The most distinctive residue of this site is Trp100 of the target, a broad aromatic side chain one residue from the end of the chain. Phe33, Pro41, Phe58 and Tyr61 add more greasy surface nearby, and Glu54, Glu56 and Asp59 line an adjacent loop with negative charge. The target is the RNHCP domain-containing protein from Syntrophomonadaceae, and the binder is a nanobody, numbered sequentially along the chain shown.

Everything here, poses and outcomes alike, is a structure prediction model's opinion of the interface, not a laboratory measurement.

Target: MLKPEGVKLSIQCPACKRSSEEYSWTMKTAAMFSIGEDTCPGVLQVMLATLDGEGEYFDGYRMVCPRCHNGVNFDEIQLPAEEEIRAYAEAAGEEYRNLWL

Starting nanobody: EVQLVESGGGLVQPGGSLRLSCAASDYPISRYNVGWYRQAPGKGREFVAAISRRGRPKYADSVKGRFTISRDNSKNTVYLQMNSLRAEDTAVYYCAARDPDDFHSLYWGQGTQVTVSS

This is the structural model for those sequences.
């Protein structure tokens, strides 16, 4: 059971300007870049690392928009508010926060 | 492109220790964030530990407190010290270098087998 239940966090694609939930970004990104199970971290994990001053582990992380399919550097997105990200992470749970696909 | 060679795997009893090495050639290991991944039979490859270019480590929850990753840029090598080994640690261990300009560009070593068995 991967999808967080009853919560959403929306991320706007800088290329197509459409918003999609974090789960969809994570699934599309892993579908593009994971070449073996558990080698691609979820977008939430990268966001949390960035907020915690630990983003260097994920330097160069690229995401794939689930709507337009463009590759997007993590640096190009407008991060949601920190409190919104943390509330989402709490609701999503520890297993999802540590997800690698 | 960087070339990586793992070594230090072997057969060890539960509770034992091993030290894995990931030696780089053709480019300085100091250019890369380096991680260790493992793959048990019939399972996917999973994250174990990583160390940033500045030497900050990150660990999977399953290995925290037992494994230590380190780097020695003067020897062009990254190490994984594995203590208190358990049967579930049995896997092929791979090191991977990540290009800081493209996280998803991974340069893999060939892998080294670790077997933890009575």
């Amino acid at each position: 059971m991967l999808k967080p239940e009853g919560v959403k966090l929306s991320i706007q694609c800088p290329a197509c300007k459409r918003s999609s939930e974090e789960y969809s970004w994570t699934m599309k990104t892993a579908a593009m870049f994971s070449i073996g199970e558990d080698t691609c971290p979820g977008v939430l994990q990268v966001m949390l690392a960035t907020l915690d001053g630990e983003g260097e582990y994920f330097d160069g992380y690229r995401m794939v928009c689930p709507r337009c399919h463009n590759g997007v550097n993590f640096d190009e997105i407008q991060l949601p508010a920190e409190e919104e990200i943390r509330a989402y992470a709490e609701a999503a749970g520890e297993e999802y926060r540590n997800l690698w696909l | 492109e960087v070339q990586l060679v793992e070594s230090g795997g072997g057969l060890v009893q539960p509770g034992g220790s091993l030290r894995l090495s990931c030696a780089a050639s053709d480019y300085p290991i100091s250019r890369y964030n380096v991680g260790w991944y493992r793959q048990a039979p019939g399972k996917g490859r999973e994250f174990v530990a990583a160390i940033s270019r500045r030497g900050r480590p990150k660990y999977a929850d399953s290995v925290k407190g037992r494994f230590t990753i380190s780097r020695d840029n003067s020897k062009n090598t990254v190490y994984l010290q594995m203590n208190s080994l358990r049967a579930e640690d049995t896997a092929v261990y791979y090191c991977a270098a990540r290009d800081p300009d493209d996280f998803h560009s991974l340069y893999w070593g060939q892998g080294t087998q670790v077997t933890v068995s009575s």

In the starting model, CDR2 of the nanobody lies along the acidic loop, with Arg53 in a salt bridge to Asp59 and Arg54 in one to Glu56. CDR3 covers the greasy part, where Phe103 contacts Pro41, Phe58, Gly60, Tyr61 and Trp100. From CDR1, Asn33 hydrogen-bonds to the backbone of Glu56. Each design below alters the baseline, meaning the best design so far.

### Design 1: K58D + D101L

Lys58, at the end of CDR2, rests against the target's Tyr57. Asp101, in CDR3, makes only slight contact with Gly60. The first substitution reverses a charge, and the second replaces a charge with a greasy side chain.

The pair is predicted to be harmful, so the baseline stays as it was. The model is too unsure of the new pose for contacts to be read. A likely factor is that Asp58 brings negative charge towards an already acidic loop, but the two changes cannot be separated.

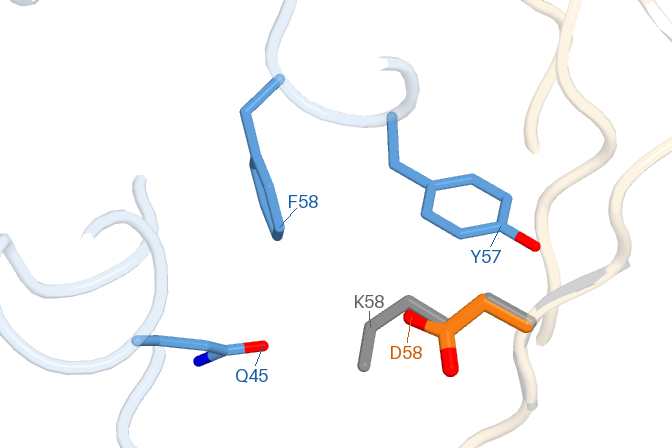
Close-up of K58D laid onto the earlier design's pose, with the old side chain in gray, the new one in orange, and the target's Gln45, Tyr57 and Phe58 in blue. Each close-up shows one of several predicted models, with close polar atoms joined by dashes; only those that persist from model to model count as bonds in the text.

### Design 2: F103V

Phe103 sits in the middle of the CDR3 contact, touching Pro41, Phe58, Gly60, Tyr61 and Trp100 of the target, and its backbone pairs with that of Gly60. Valine is also greasy, but much smaller and not aromatic.

This design is predicted to bind far more weakly, and the baseline is kept. No trustworthy pose emerges. Valine probably has too little surface to fill the space that the phenyl ring occupies.

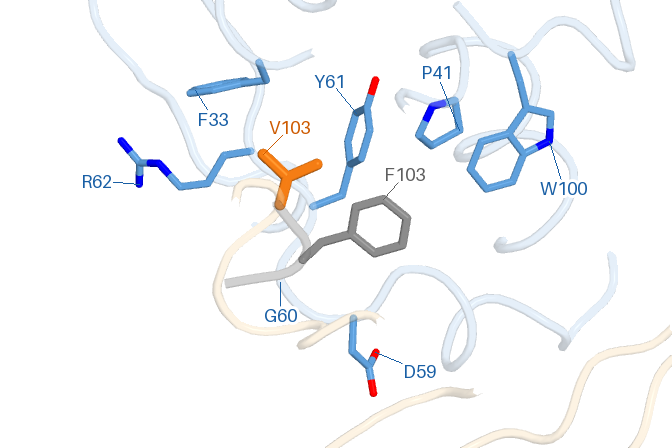
Close-up of F103V with the target's Phe33, Pro41, Asp59, Gly60, Tyr61, Arg62 and Trp100.

### Design 3: R53H + D102F

Arg53 of CDR2 forms the salt bridge with Asp59. Asp102 of CDR3 lightly touches Gly60 and Arg62. One substitution trades a full positive charge for a smaller polar ring, and the other turns an acid into an aromatic.

The predicted effect is positive, and both changes enter the baseline. His53 now hydrogen-bonds to Asp59, Phe102 lies against Phe33 and Arg62, and the unchanged Lys58 gains a salt bridge with Glu54. Phe102 plausibly helps by adding greasy contact with Phe33, though the model does not say which substitution matters more.

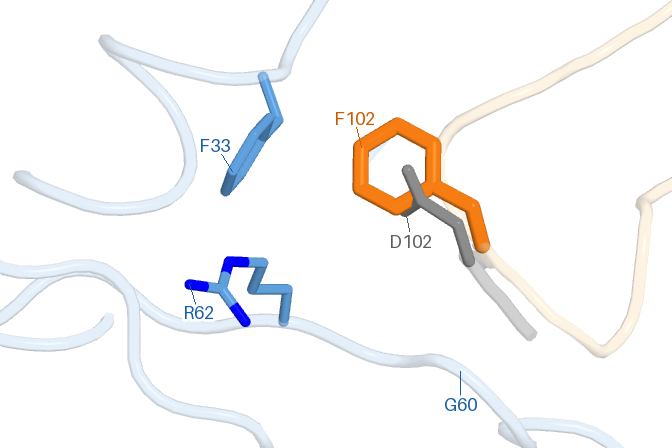
Close-up of D102F with the target's Phe33, Gly60 and Arg62.

### Design 4: F102G + F103Y

Both neighbors in CDR3 change. Phe102 contacts Phe33 and Arg62, while Phe103 holds its central place among Pro41, Phe58, Gly60, Tyr61 and Trp100. Glycine removes one side chain entirely; tyrosine keeps the other ring but adds a hydroxyl.

Together they are predicted to be severely harmful, and the baseline does not move. The interface is not modelled with confidence. The added hydroxyl may sit poorly in greasy surroundings, but the lost Phe102 side chain could contribute as well.

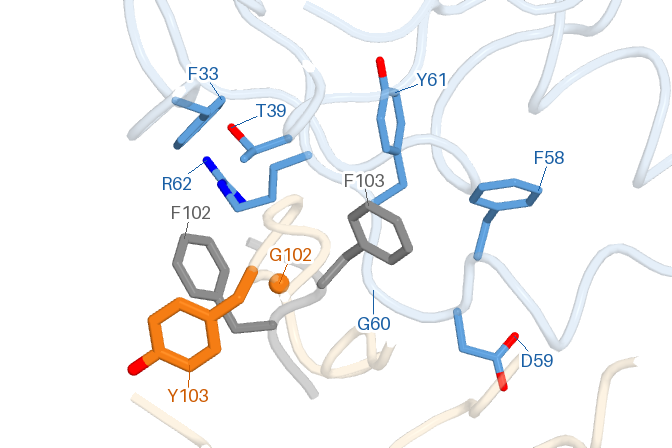
Close-up of F103Y and F102G with the target's Phe33, Thr39, Phe58, Asp59, Gly60, Tyr61 and Arg62.

### Design 5: S52R + F103N

Ser52, in CDR2, hydrogen-bonds to Glu56 and also touches Tyr57. Phe103 is the same central aromatic as before. Arginine brings length and positive charge to the first position, and asparagine brings polarity to the second.

The predicted effect is strongly negative, so the baseline carries on unchanged. Again the model commits to no clear arrangement. A polar amide is a poor substitute for a ring on greasy surface, which probably matters here, though S52R is not tested alone.

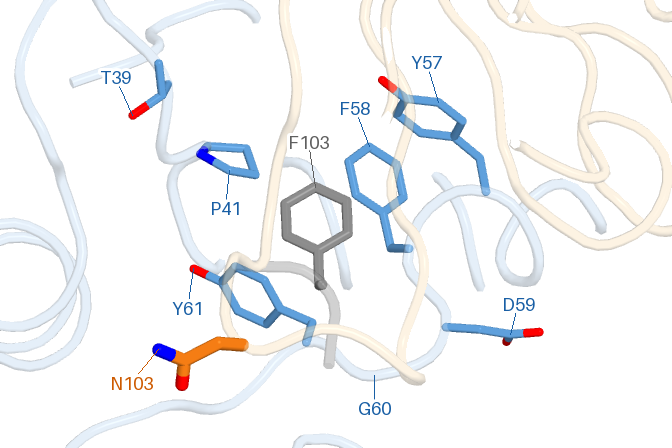
Close-up of F103N laid onto the earlier design's pose, with the target's Thr39, Pro41, Tyr57, Phe58, Asp59, Gly60 and Tyr61.

### Design 6: N33D

Asn33 is the CDR1 contribution, its side chain hydrogen-bonding to the backbone of Glu56 and Tyr57. Aspartate is nearly the same size but carries a negative charge.

This small-looking substitution is predicted to bind far more weakly, and it is dropped. The model offers no dependable pose. With Glu56 so close, charge repulsion is the simplest explanation.

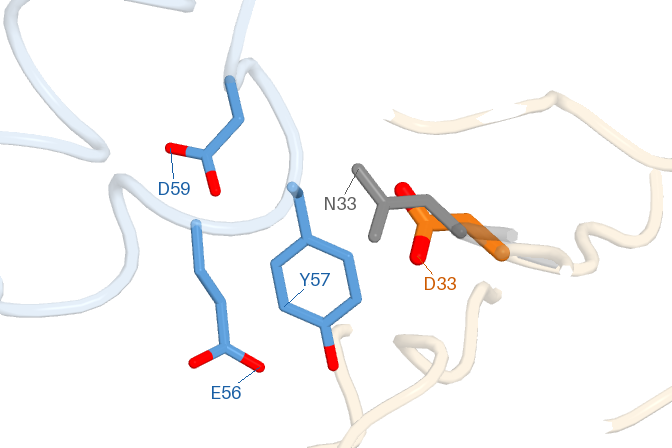
Close-up of N33D with the target's Glu56, Tyr57 and Asp59.

### Design 7: K58Q

Lys58 now has a salt bridge with Glu54 as well as its contact with Tyr57. Glutamine stays polar but gives up the charge.

The design is predicted to bind more weakly, and lysine remains in the baseline. Gln58 only grazes Glu54, Tyr57 and Phe58. Arg98, in CDR3, picks up a hydrogen bond and packing with Tyr57, evidently without making up the difference. Losing a positive charge beside Glu54 is the likely cost.

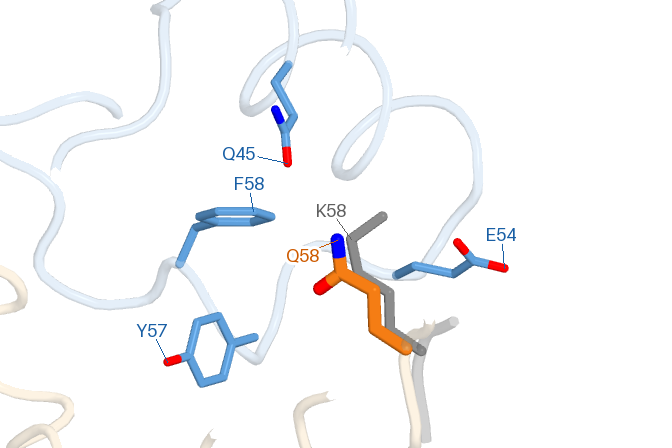
Close-up of K58Q with the target's Gln45, Glu54, Tyr57 and Phe58.

### Design 8: N33G + G55Y

Asn33 returns, this time losing its side chain and with it the hydrogen bonds to the backbone of Glu56 and Tyr57. Gly55, in CDR2, has no stable contact with the target, and tyrosine puts a large ring there.

The combination is predicted to be very harmful, and the baseline is retained. Its pose is too uncertain to interpret. The missing Asn33 hydrogen bonds may be part of the reason, but the bulky Tyr55 cannot be ruled out.

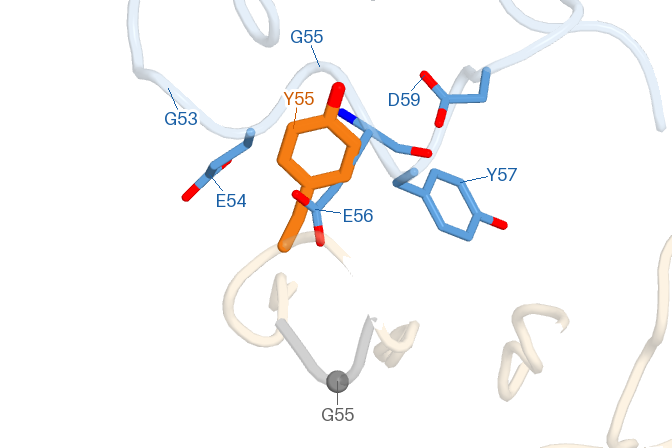
Close-up of G55Y laid onto the earlier design's pose, with the target's Gly53, Glu54, Gly55, Glu56, Tyr57 and Asp59.

### Design 9: R56D

Arg56 of CDR2 hydrogen-bonds through its side chain to the backbone of Gly53 and packs against Glu56. Aspartate is shorter and reverses the charge.

Binding is predicted to weaken greatly, so Arg56 stays. No contacts can be assigned with confidence. An acid placed next to Glu56 should be repelled, which fits the size of the loss.

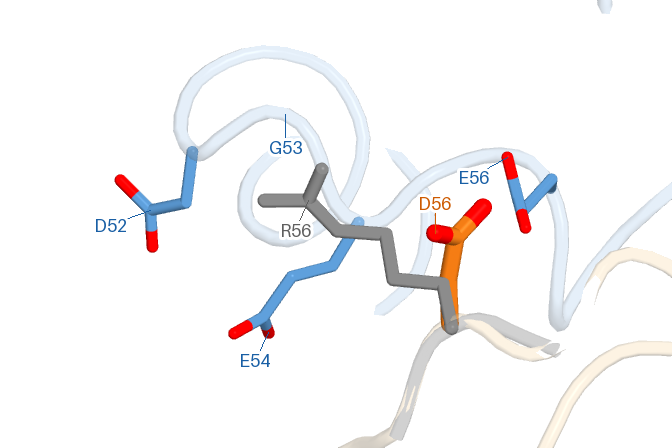
Close-up of R56D laid onto the earlier design's pose, with the target's Asp52, Gly53, Glu54 and Glu56.

### Design 10: S52G

Ser52 hydrogen-bonds to Glu56 and packs on Glu56 and Tyr57. Glycine deletes that side chain, and nothing else changes.

The substitution is predicted to be helpful, and it joins the baseline. Gly52 itself merely brushes Glu56, but its CDR2 neighbors engage more: His53 packs on Glu56, and the backbones of Arg54 and Arg56 hydrogen-bond to it. Lys58 loses its contacts with Glu54 and Tyr57 in this model. Perhaps the smaller residue lets the loop settle closer to Glu56.

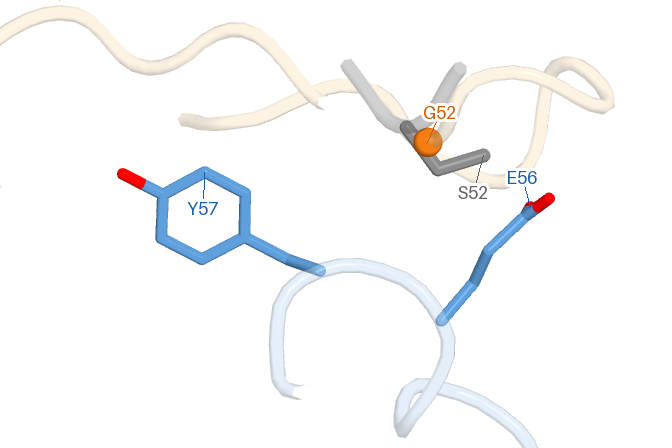
Close-up of S52G with the target's Glu56 and Tyr57.

### Design 11: H104Y

His104, near the end of CDR3, packs on Phe33, Tyr61 and Arg62, and its side chain hydrogen-bonds to the backbone of Arg62. Tyrosine is larger but still aromatic and able to hydrogen-bond.

It is nevertheless predicted to be strongly harmful, and histidine is kept. Tyr104 preserves the hydrogen bond and the packing on Phe33 and Arg62, but not that on Tyr61. Elsewhere, Tyr37 leaves Trp100, Arg98 leaves Tyr57 and Pro100 loses its backbone pairing with Gly60, while His53 gains a backbone hydrogen bond to Glu56. The extra bulk may disturb these neighbors, though the contacts alone do not fully account for so large a drop.

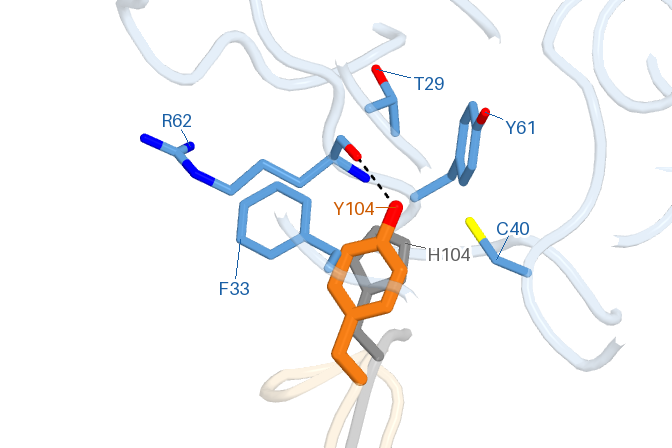
Close-up of H104Y with the target's Thr29, Phe33, Cys40, Tyr61 and Arg62.

### Design 12: F102Q

In the current model Phe102 only skims Gly60, no longer resting on Phe33 and Arg62. Glutamine swaps the ring for a polar chain.

The substitution is predicted to be harmless, with essentially no change, and the baseline keeps phenylalanine. Gln102 has no lasting contact. Phe103 loses its packing on Tyr57 and Trp100 and its backbone pairing with Gly60, whereas Tyr37 gains contact with Thr39. The weak starting contact suggests why little is lost at position 102, but the changes around Phe103 leave the neutral result partly unexplained.

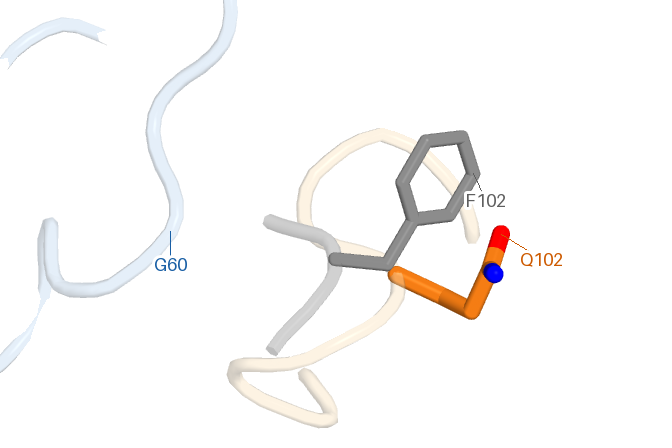
Close-up of F102Q with the target's Gly60.

### Design 13: H104D

His104 still packs on Phe33, Tyr61 and Arg62 and hydrogen-bonds to the backbone of Arg62. Aspartate is smaller, negatively charged and not aromatic.

The predicted effect is severely negative, and the baseline holds. The model finds no convincing pose. Opposite charge near Arg62 evidently does not rescue the design; the lost ring beside Phe33 and Tyr61 is a plausible reason.

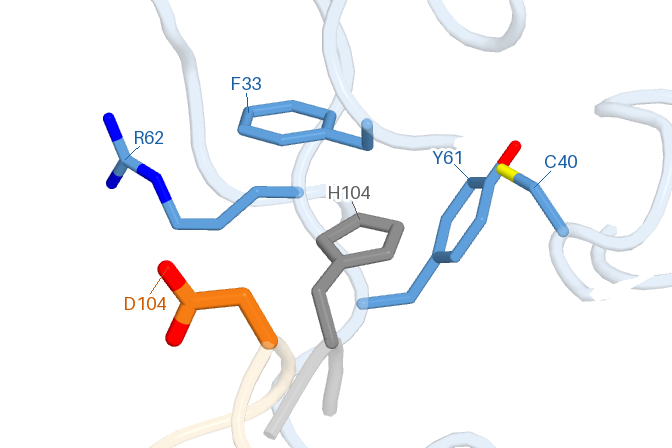
Close-up of H104D with the target's Phe33, Cys40, Tyr61 and Arg62.

### Design 14: R56S + H104Y

Arg56 reaches the backbone of Gly53 with its side chain, while its own backbone hydrogen-bonds to Glu56, on which it also packs. His104 keeps the contacts just described. Serine shortens the first residue and tyrosine enlarges the second.

The pair is predicted to bind more weakly, and neither change is adopted. Ser56 holds on to Glu56, and Tyr104 contacts Phe33 and Cys40 while still hydrogen-bonding to the backbone of Arg62. However, Pro100 and Phe103 both lose their backbone pairing with Gly60, and Phe103 leaves Tyr57. The larger Tyr104 may again crowd CDR3, but the effect of R56S is not isolated.

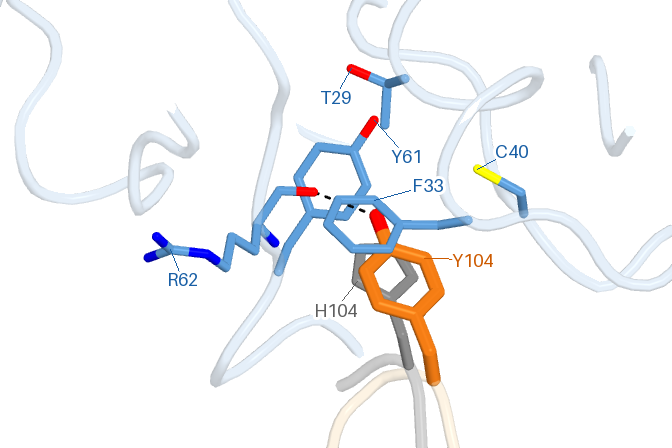
Close-up of H104Y with the target's Thr29, Phe33, Cys40, Tyr61 and Arg62.

### Design 15: G52E

Gly52, now part of the baseline, barely meets Glu56. Glutamate adds both length and negative charge.

The design is predicted to bind far more weakly, and glycine stays. No reliable pose is available. Two glutamates facing one another should repel, and that is probably the main problem.

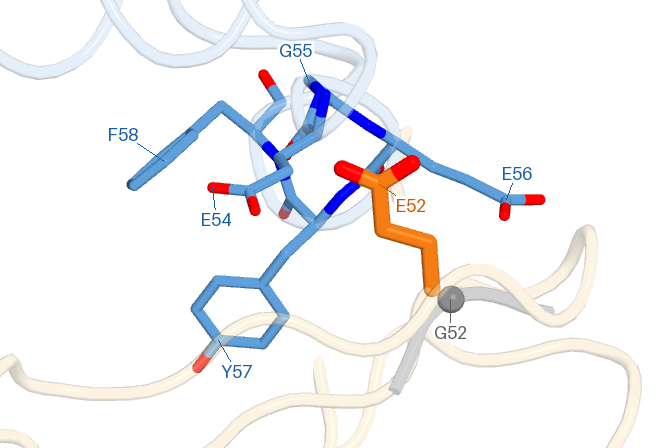
Close-up of G52E laid onto the earlier design's pose, with the target's Glu54, Gly55, Glu56, Tyr57 and Phe58.

### Design 16: A50I + D101S

Ala50, at the start of CDR2, packs on Tyr57. Asp101 has its slight contact with Gly60. Isoleucine adds greasy bulk, and serine removes a charge.

Together they are predicted to be harmful, and the baseline is unchanged. Ile50 still packs on Tyr57, and Ser101 pairs with the backbone of Asp59 and packs on Gly60. But the whole pose shifts: Asn33 moves its hydrogen bond from the backbone of Glu56 to that of Tyr57, and Tyr37 loses both Tyr57 and Trp100. His53 gains hydrogen bonds to Glu56 and Asp59. Extra bulk at position 50 may push the nanobody aside, though D101S could share the blame.

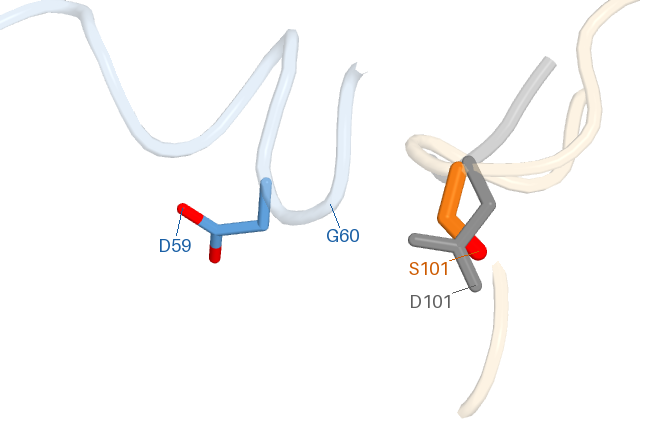
Close-up of D101S, the old binder laid onto the new pose, with the target's Asp59 and Gly60.

### Design 17: F103L

Phe103 now touches Tyr57 as well as Pro41, Phe58, Gly60, Tyr61 and Trp100. Leucine is greasy and fairly large, but has no ring.

It is predicted to be strongly harmful, and phenylalanine remains. Leu103 keeps only Pro41 and Tyr61. The pose moves, and Tyr37 loses its contacts with Tyr57 and Trp100, despite new backbone hydrogen bonds from Gly52 and His53. Greasiness alone seems insufficient; the flat aromatic ring likely suits this surface better.

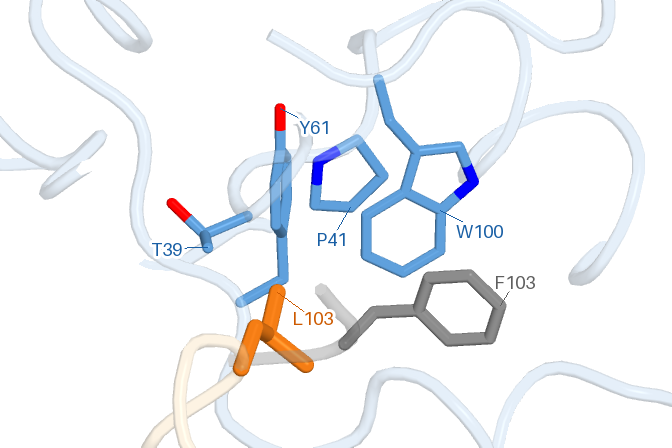
Close-up of F103L, the old binder laid onto the new pose, with the target's Thr39, Pro41, Tyr61 and Trp100.

### Design 18: D101K + H104L

Asp101 lightly touches Gly60, and His104 has its packing and hydrogen bond around Phe33, Tyr61 and Arg62. Lysine reverses the first charge, and leucine replaces the second side chain with a purely greasy one.

The predicted effect is strongly negative, and the baseline is kept. Lys101 grazes Asp59 and Gly60, while Leu104 packs only on Thr39. The pose shifts, and Tyr37 again loses Tyr57 and Trp100, although the backbones of Ala50 and Ile51 gain hydrogen bonds to Tyr57. Leucine cannot make histidine's hydrogen bond, a probable part of the loss, with D101K a possible contributor.

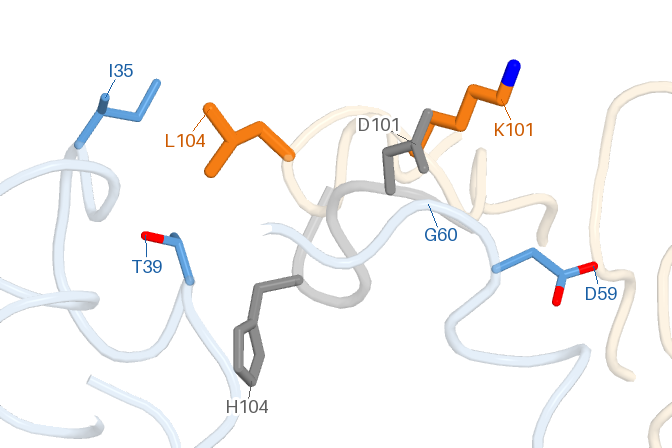
Close-up of H104L and D101K, the old binder laid onto the new pose, with the target's Ile35, Thr39, Asp59 and Gly60.

### Design 19: R54Q

Arg54, in the middle of CDR2, packs on Glu56 and hydrogen-bonds to it through its backbone. Glutamine keeps a polar chain but drops the positive charge.

This design is predicted to bind more tightly, and it becomes the baseline. Gln54 retains both contacts, and His53 adds a backbone hydrogen bond to Glu56. Arg56 loses its hold on the backbone of Gly53, and Phe103 no longer packs on Trp100. Since the backbone contact needs no charge, glutamine can plausibly replace arginine here, but the mixed contacts do not explain the gain.

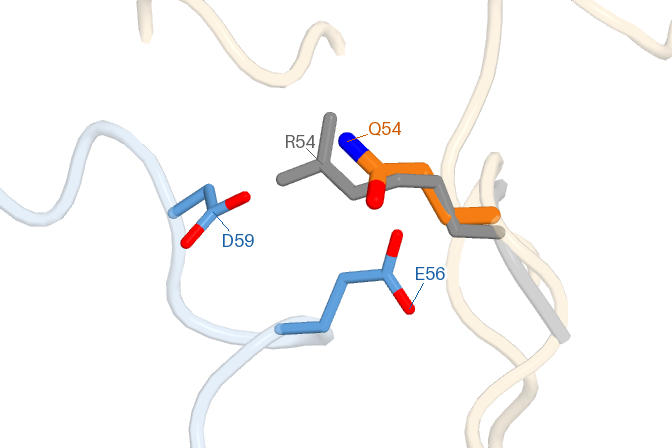
Close-up of R54Q with the target's Glu56 and Asp59.

### The resulting design

The best design carries S52G + R53H + R54Q + D102F and is predicted to bind far more tightly than the starting nanobody, with a confidently modelled interface.

Final nanobody: EVQLVESGGGLVQPGGSLRLSCAASDYPISRYNVGWYRQAPGKGREFVAAIGHQGRPKYADSVKGRFTISRDNSKNTVYLQMNSLRAEDTAVYYCAARDPDFFHSLYWGQGTQVTVSS

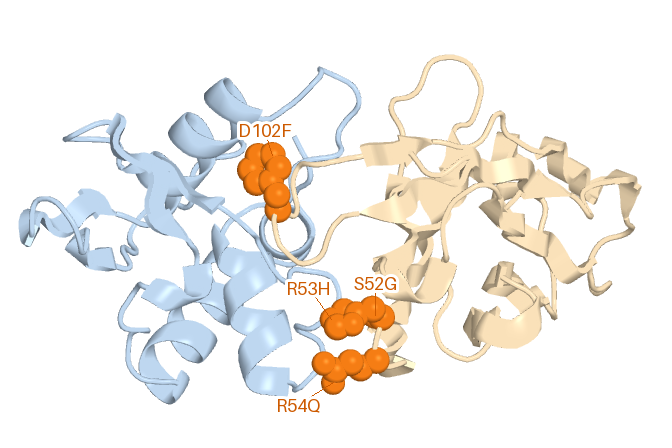
The whole final complex, with the target in pale blue, the binder in pale orange, and the side chains that differ from the start as orange spheres.

### What this target wants from a binder

The predictions favor an aromatic anchor in CDR3. Position 103 wants phenylalanine: valine and leucine each fail alone, and tyrosine and asparagine fail in pairs. Position 104 favors histidine, which combines a ring with a hydrogen bond to the backbone of Arg62; tyrosine and aspartate are both poor on their own. Position 102 is more tolerant, since glutamine does about as well as phenylalanine.

Against the acidic loop around Glu54 and Glu56, the predictions disfavor added negative charge. Aspartate at 33 or 56 and glutamate at 52 are each strongly harmful alone. Asparagine suits position 33, and lysine suits position 58, where even neutral glutamine costs something. More positive charge is not automatically better, however, because glutamine improves on arginine at 54. At position 52 the smallest residue, glycine, is favored.

Some lessons stay open. Histidine at 53 arrived together with Phe102, so its own value is unknown. Changes at 50 and 101 appeared only in losing pairs, which makes keeping alanine and aspartate there the cautious choice, not a proven need.